# An antibody Fv against ribonuclease H

The target is ribonuclease H from Micrococcales: MTAAPGNPPAPHGLHHVELWVPVHERTLGPWGWLLGRLGYACTSTWADGSRWDLGDTYLVLESGPDVQPVPHDRVRPGVNHLAFWAGAPGDVDTLMRDAVGRGWQPLFADRYPHAGGPDHYAGYLEDGDGFEVELVAAPEVVTPRPAA

The starting Fv, numbered sequentially along each chain: VH: EVQLQESGPSLVKPSQTLSLTCSVTGDSVQNLDWSWIRKFPGNKLEYMGYINVGGNPSYHPSLKSRISITRDTSKNQYYLQLNSVTTEDTATYYCASYPGLVWGAGTTVTVSS VL: DIVLTQSPATLSVTPGDSVSLSCRASQSIFSFFHWYQQKSHESPRLLIKYSSDRDSGIPSRFSGSGSGTDFTLSINSVETEDFGMYFCQQIASPRSTFGGGTKLEIK

Structure prediction before any mutation:
């Protein structure tokens, strides 16, 4: 996608995502740990929510009086999961291991790391409220071999 | 260093409720997932369930109708309740950090009339 | 549930022998897998985490390998304190399970 001549530059993608969660206090531990490992910074907190920034994009985790206090059902129409860039394939492996015991459980371990396809290196995690995340590896940089 | 210590009765009568406490030191009980595991006579280990960082429990399906795992963050403890015990519940009970990286010393519970 | 099958059930050896213990998973679990040692009247002791990562304080004669479905614990030159039970555990699902154990005993 390219900006047409004479128009304002195209947006950089998503401005933010707002994730409504049943109980913010319960979500903050697992998600705060994960988002911190992914390079997000918590830039604001309030009674029932928090804001997490990385570059020009941010994520809001929020509960409140309009949110039904029930687990997320990712098979209903809406959001199935969120996917994050998570570094090289080895970084994905490390995050997947470190997440166990911190409120996250592996999904699709029988097809890891190619549950999303043979050319897709990724891991999938579920939190205690049924939210799913995907940690996607970037391609590794190929370093040319030096001449003998 | 995380340390775990089980406490509770060593003898429980059939049909009663088994209640055990795990005292956690060296970390806050809200920082990790915490589990109960038991070892039967004959050296079989059974993963009973855990309570996650958010306070939500997860239980083995065979126990789901009679097990409860809870925690008290102010006392830095978490708990096992197992209702309607039978002699088949005789075992050594362990608390452990999920996924079992640090274990308590274990407490042997006999279910007998 | 993911079933872990340990073999052999019993392994009789002389101190100084090198041995390998096997654990097979009923489905691929990548490296979401631990090895434990348990001696009589003691709690389980974590030896190897995530298939190959030796826990702090574990002697270098213990090593783990494998990924997917087939996992091996190796002990180079068994010492007298190594006799006891060895268990494998999978942590690839919310319902963690254990293998049935391998007894390492003196010949």
């Amino acid at each position: 996608m390219t900006a047409a001549p004479g128009n304002p530059p195209a947006p950089h993608g998503l401005h933010h995502v707002e994730l409504w969660v049943p109980v913010h206090e319960r979500t903050l531990g697992p998600w705060g740990w994960l988002l911190g490992r992914l390079g997000y910074a918590c830039t604001s907190t309030w009674a029932d929510g928090s804001r997490w920034d990385l570059g020009d994009t941010y994520l809001v985790l929020e509960s409140g009086p309009d949110v039904q206090p029930v687990p997320h059902d990712r098979v209903r129409p809406g959001v199935n999961h969120l996917a994050f860039w998570a570094g090289a394939p080895g970084d994905v492996d490390t995050l997947m291991r470190d997440a166990v015991g911190r409120g996250w459980q592996p999904l699709f371990a029988d097809r890891y790391p190619h549950a999303g396809g043979p050319d897709h290196y990724a891991g999938y995690l579920e939190d205690g409220d049924g939210f799913e995340v995907e940690l996607v590896a970037a391609p590794e940089v190929v370093t040319p071999r030096p001449a003998a | 260093e995380v340390q775990l210590q089980e406490s509770g009765p060593s003898l429980v009568k059939p049909s009663q409720t088994l209640s055990l406490t795990c005292s956690v030191t060296g970390d806050s009980v809200q920082n990790l997932d915490w589990s109960w595991i038991r070892k039967f006579p004959g050296n079989k280990l059974e993963y009973m369930g855990y309570i996650n960082v958010g306070g939500n429990p997860s239980y083995h399906p065979s126990l789901k109708s009679r097990i409860s795992i809870t925690r008290d963050t102010s006392k830095n403890q978490y708990y096992l309740q197992l209702n309607s015990v039978t002699t088949e519940d005789t075992a050594t009970y362990y608390c452990a950090s999920y996924p079992g990286l640090v274990w308590g010393a274990g407490t042997t519970v006999t279910v007998s009339s | 549930d993911i079933v872990l099958t340990q073999s052999p059930a019993t392994l009789s050896v002389t101190p100084g022998d090198s041995v390998s213990l096997s654990c097979r998973a009923s489905q691929s679990i990548f490296s979401f897998f631990h090895w434990y040692q348990q001696k009589s009247h003691e709690s389980p002791r974590l030896l190897i985490k995530y298939s190959s990562d030796r826990d702090s304080g574990i002697p270098s004669r213990f090593s783990g390998s494998g990924s997917g479905t087939d996992f091996t614990l190796s002990i180079n030159s068994v010492e007298t304190e190594d006799f006891g039970m060895y268990f494998c555990q999978q942590i690839a699902s919310p319902r963690s399970t254990f293998g049935g154990g391998t007894k390492l005993e003196i010949k």

Nothing here was measured: every structure and every effect on binding is a computed prediction.

## The first CDR loops

The first variant carried light F30A, removing a CDR-L1 ring that lay against target Y112. It was a better predicted binder than the starting design and became the reference, the design to beat. Alanine still reached Y112, so the ring appeared dispensable. The contacts did not explain the gain, since hydrogen bonds from light S28 to target D110 and from light S31 to target R97 were lost.

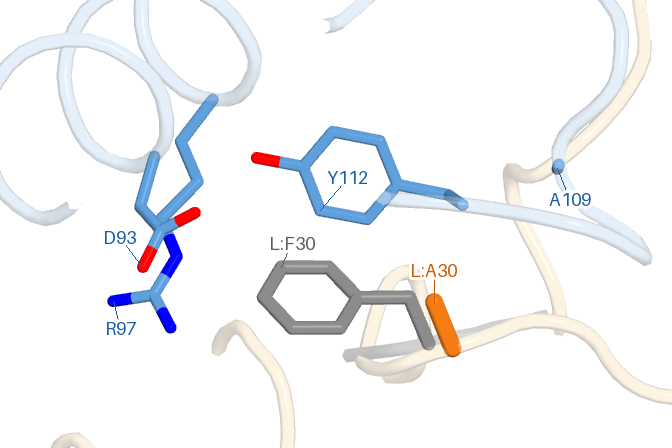
Light F30A near target R97, A109 and Y112, with the old side chain gray, the new one orange and target residues blue. Each close-up shows one of several predicted models, with close polar atoms joined by dashes; the text goes by what most predictions agree on, which may be fewer bonds.

Heavy D33N changed a CDR-H1 aspartate that rested on target G101, shared a main-chain hydrogen bond with it, and bonded to the backbone of target G103. The variant scored far below the reference, and no reliable complex emerged. Asparagine has nearly the same shape but is neutral, with a hydrogen-bond donor in place of an acceptor. This suggested that the target's exposed backbone suited a carboxylate.

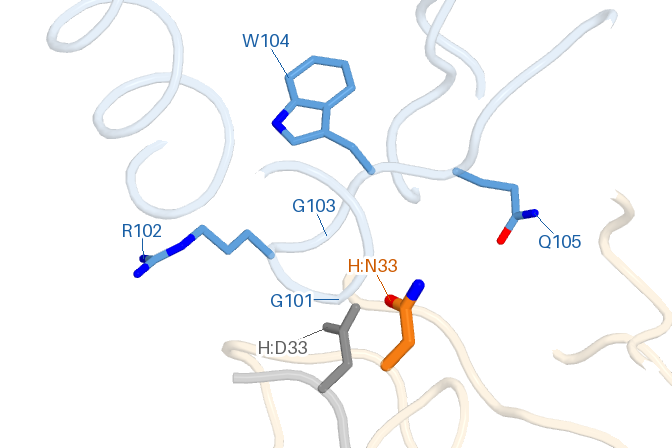
Heavy D33N beside target residues G101 to Q105.

Light S28K+F32S altered a serine touching target D110 and a phenylalanine nestled among target M96, P106, A109 and Y112. This was a much poorer predicted binder, with no dependable placement on the target. Losing the ring from a largely nonpolar patch was a plausible cause, although the lysine's part could not be separated.

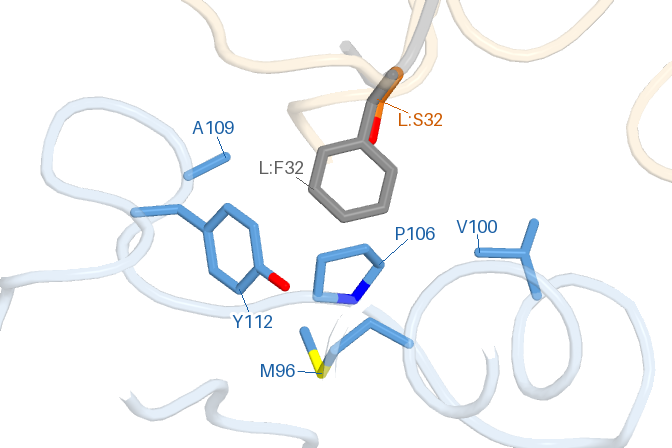
Light F32S laid onto the reference pose, with target M96, V100, P106, A109 and Y112.

## Along the target loop from G101 to Y112

Heavy L32V was paired with light A92T. The leucine had leaned on target R102, while the CDR-L3 alanine only grazed target P106 and A109. The pair scored below the reference. Valine scarcely reached target G101 and R102, and threonine settled on A109 as light F32 lost that contact. Light P94 also left target Q105, though heavy N31 gained a hydrogen bond to R102 and light I91 met target V100. The shorter valine or crowding by threonine may have outweighed those gains.

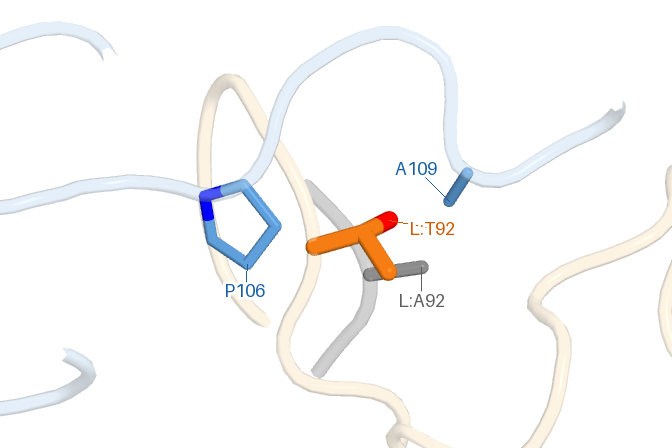
Light A92T next to target P106 and A109.

Heavy D33G+G54A removed the aspartate side chain at target G101 and G103 and added a methyl group to a CDR-H2 glycine that brushed target R26. The variant fell far below the reference, and its binding mode was uncertain. As with D33N, loss of the carboxylate could have sufficed, but alanine might also have strained the loop.

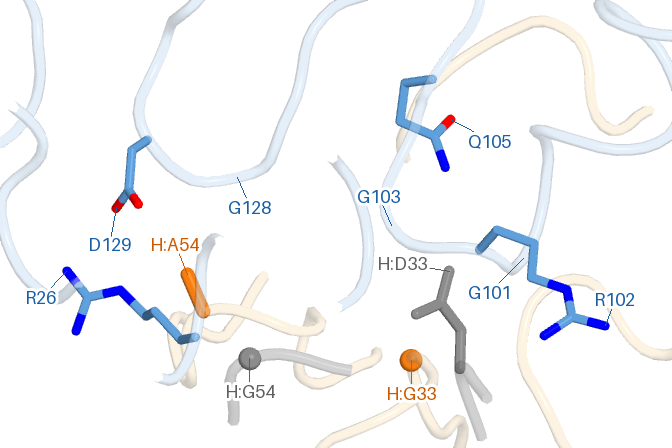
Heavy D33G+G54A with target R26, G101, R102, G103 and D129.

In light I29V+A30L, the isoleucine had made marginal contact with target A109, and the alanine had sat against target Y112. The result was a far poorer predicted binder that could not be positioned with confidence. Bulk at light 30 was an incomplete explanation, because the starting design had accommodated phenylalanine there. Leucine's branched shape or weaker internal support for the loop from valine may have mattered.

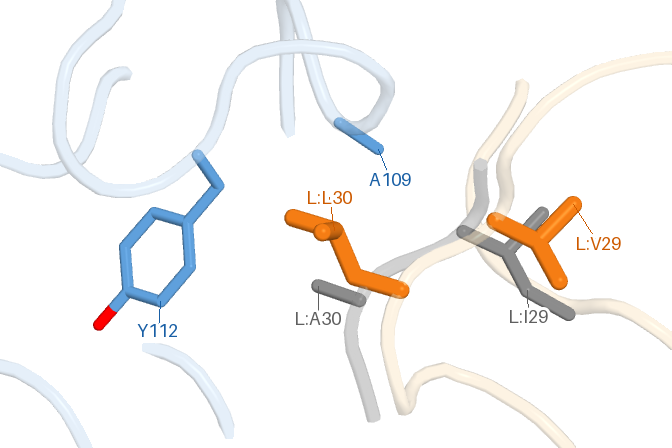
Light I29V+A30L near target A109 and Y112.

Heavy D33Q placed a longer, neutral side chain where aspartate engaged the backbone of target G101 and G103. It scored far below the reference and yielded no trustworthy complex. Asparagine, glycine and glutamine differ in size, but all lack the negative charge, which strengthened the inference that the carboxylate itself was needed.

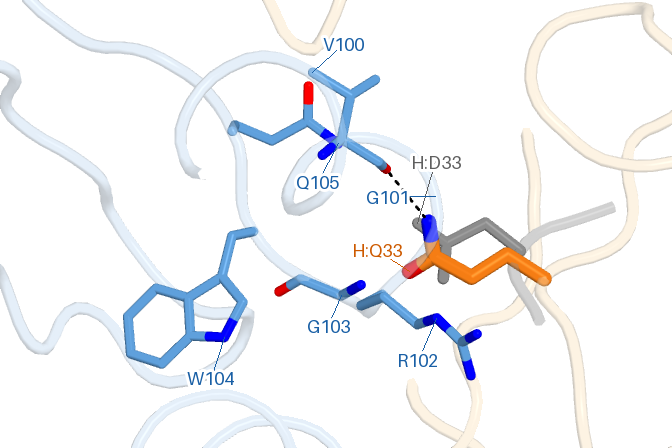
Heavy D33Q beside target residues V100 to Q105.

Heavy L32Y+Y98R changed the leucine on target R102 and a CDR-H3 tyrosine that lay against target V100, G101 and Q105, hydrogen bonding to the last. This variant was a better predicted binder, and both mutations entered the reference. Heavy Y32 kept the packing on R102 and added a hydrogen bond to it. Heavy R98 retained the G101 contact and the Q105 bond, and also bonded to the backbone of target W104.

Nearby, heavy N31 and light A92 formed main-chain hydrogen bonds to target R102 and Q105, respectively, while heavy Y50 lost its bond to Q105. Arginine is a flexible donor suited to backbone carbonyls, and a tyrosine ring offers a broad face to an arginine such as R102. The richer polar network probably helped, but neither mutation was tested alone.

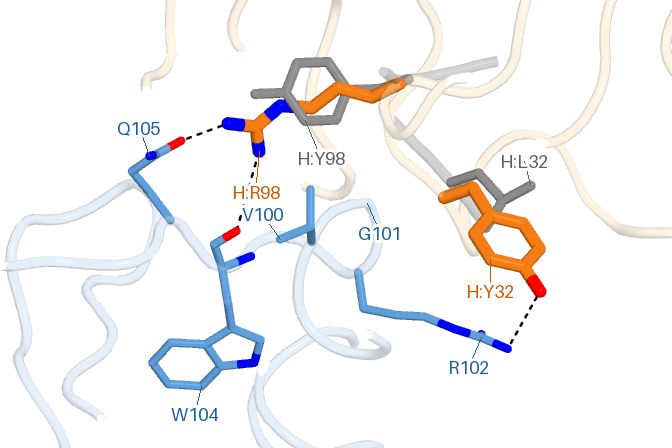
Heavy L32Y+Y98R with target V100, G101, R102, W104 and Q105.

## The light chain at R97 and Q105

Light S28M+Y50N replaced the serine on target D110 and a CDR-L2 tyrosine that packed against target R97 and hydrogen bonded to its backbone. The variant scored far below the reference. Methionine still touched D110 and asparagine still touched R97, but the hydrogen bond was gone, and light F32 traded target V100 for Y112. Asparagine was probably too short to do the tyrosine's job, although a nonpolar methionine beside an acidic residue may also have been costly.

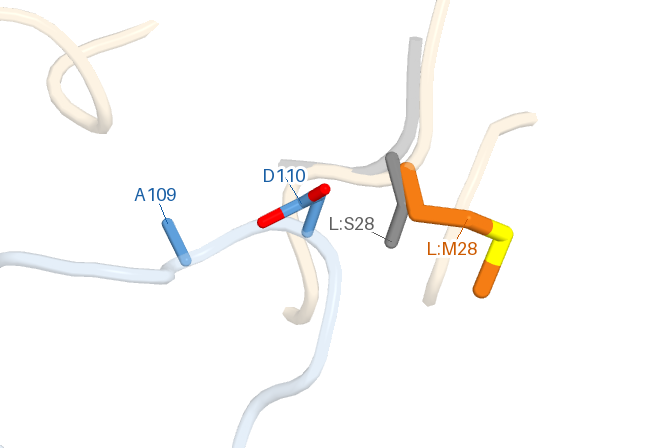
Light S28M near target A109 and D110.

Light F32M, on its own, exchanged the ring that spanned target M96, V100, P106 and A109. It was a poorer predicted binder than the reference. Methionine gave up those contacts and lay against target R97 instead. Being hydrophobic was evidently not enough, and the patch seemed to favor a broad, rigid side chain.

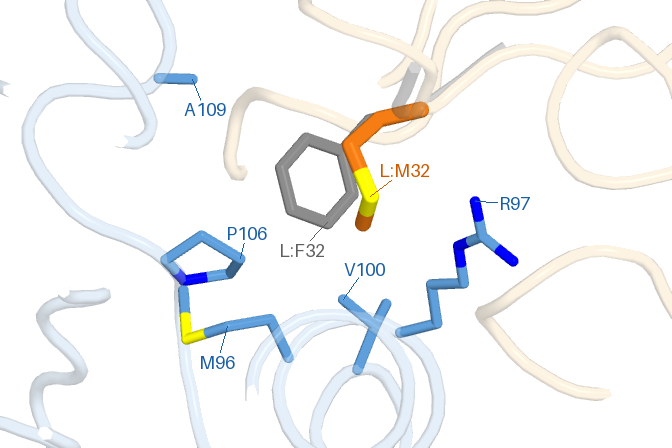
Light F32M among target M96, R97, V100, P106 and A109.

Light F32P put proline in place of the same ring and its contacts with that nonpolar patch. The variant landed far below the reference, with no convincing bound arrangement. Like serine, proline was probably too small to cover the surface, and its constrained backbone may also have distorted CDR-L1.

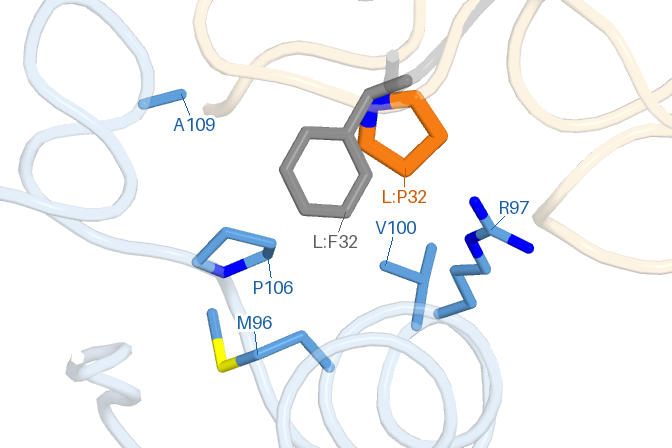
Light F32P laid onto the reference pose, with target M96, R97, V100, P106 and A109.

Light P94R changed a CDR-L3 proline resting on target Q105. It scored about level with the reference and was not carried forward. Arginine preserved the Q105 contact and formed a salt bridge with target E126. An ion pair often barely repays the cost of shedding water and ordering a long side chain, which may be why it brought no net gain.

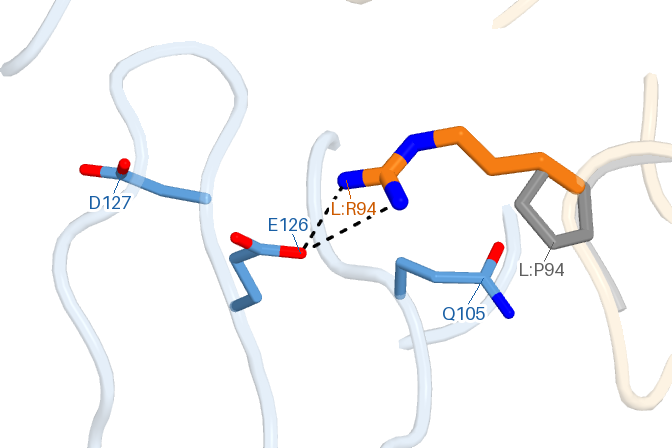
Light P94R with target Q105, E126 and D127.

## Contacts near V100, G128 and D110

Heavy N52D came together with light I91F. Both original residues had been at the fringe of contact, the CDR-H2 asparagine near target G128 and the CDR-L3 isoleucine near target V100. The combination scored above the reference and replaced it. Phenylalanine packed against V100, whereas aspartate only skimmed target G103 and G128.

Heavy D33 and N56 gained hydrogen bonds to the backbone of target G101 and G128, respectively, and heavy Y32 settled on G101 while losing its hydrogen bond to target R102. The larger ring may have filled space beside V100, and the aspartate may have adjusted the neighboring loops. Their contributions could not be told apart.

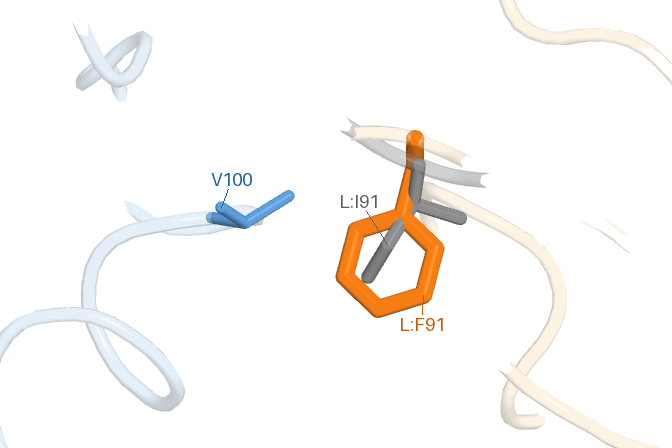
Light I91F beside target V100.

Light S28T+I29K altered the serine against target D110 and the isoleucine that just reached target A109. This was a poorer predicted binder than the reference. Threonine kept the D110 contact, but lysine found no lasting partner on the target. Heavy Y32 regained its bond to target R102 and lost its packing on G101. Light 29 commonly points inward to support CDR-L1, so a charge there may have unsettled the loop, though threonine could have contributed.

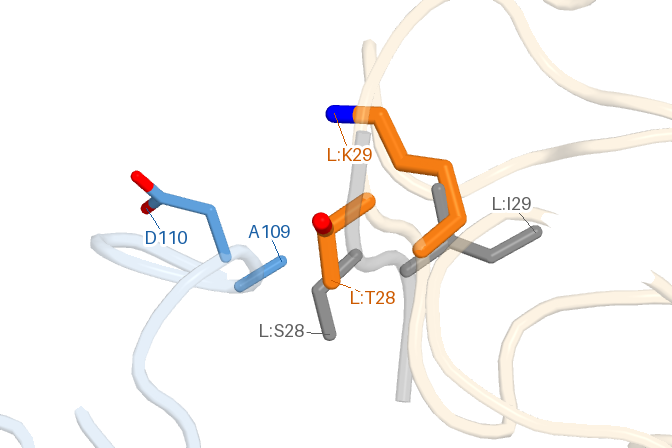
Light S28T+I29K near target A109 and D110.

## What the target wants from a binder

The best design combined heavy L32Y+N52D+Y98R with light F30A+I91F. It was a far better predicted binder than the start, and its interface was modelled with confidence.

Its sequence: VH: EVQLQESGPSLVKPSQTLSLTCSVTGDSVQNYDWSWIRKFPGNKLEYMGYIDVGGNPSYHPSLKSRISITRDTSKNQYYLQLNSVTTEDTATYYCASRPGLVWGAGTTVTVSS VL: DIVLTQSPATLSVTPGDSVSLSCRASQSIASFFHWYQQKSHESPRLLIKYSSDRDSGIPSRFSGSGSGTDFTLSINSVETEDFGMYFCQQFASPRSTFGGGTKLEIK

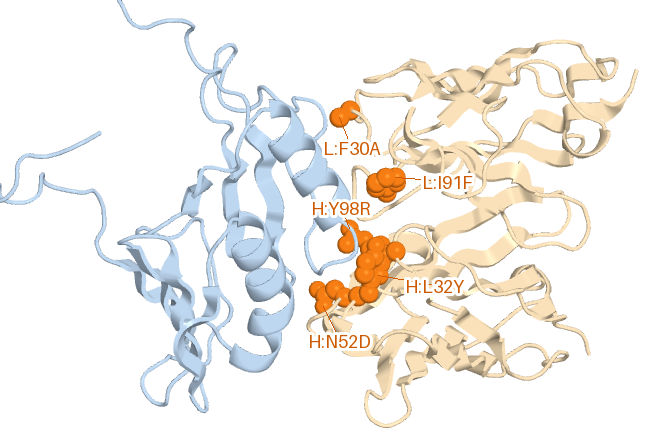
The whole final complex, with the target pale blue, the binder pale orange and side chains that differ from the start as orange spheres.

The predictions favor a binder that combines hydrogen bonds to the target backbone from G101 to W104 with aromatic cover of the neighboring nonpolar surface. The clearest preferences are for aspartate at heavy 33, facing target G101 and G103, and phenylalanine at light 32, across target M96, V100, P106 and A109. Alanine suffices at light 30, beside target Y112.

Other preferences rest on paired mutations. They include tyrosine at heavy 32 against target R102, arginine at heavy 98 donating to target W104 and Q105, and phenylalanine at light 91 on target V100, accompanied by aspartate at heavy 52. They also include keeping light Y50 at target R97, which forms a salt bridge with light D53 in the final model.

The predictions argue against neutralizing heavy D33 or giving up the ring of light F32, and, less directly, against changing light S28 and I29. They offer no reward for reaching out to target E126 with an arginine at light 94.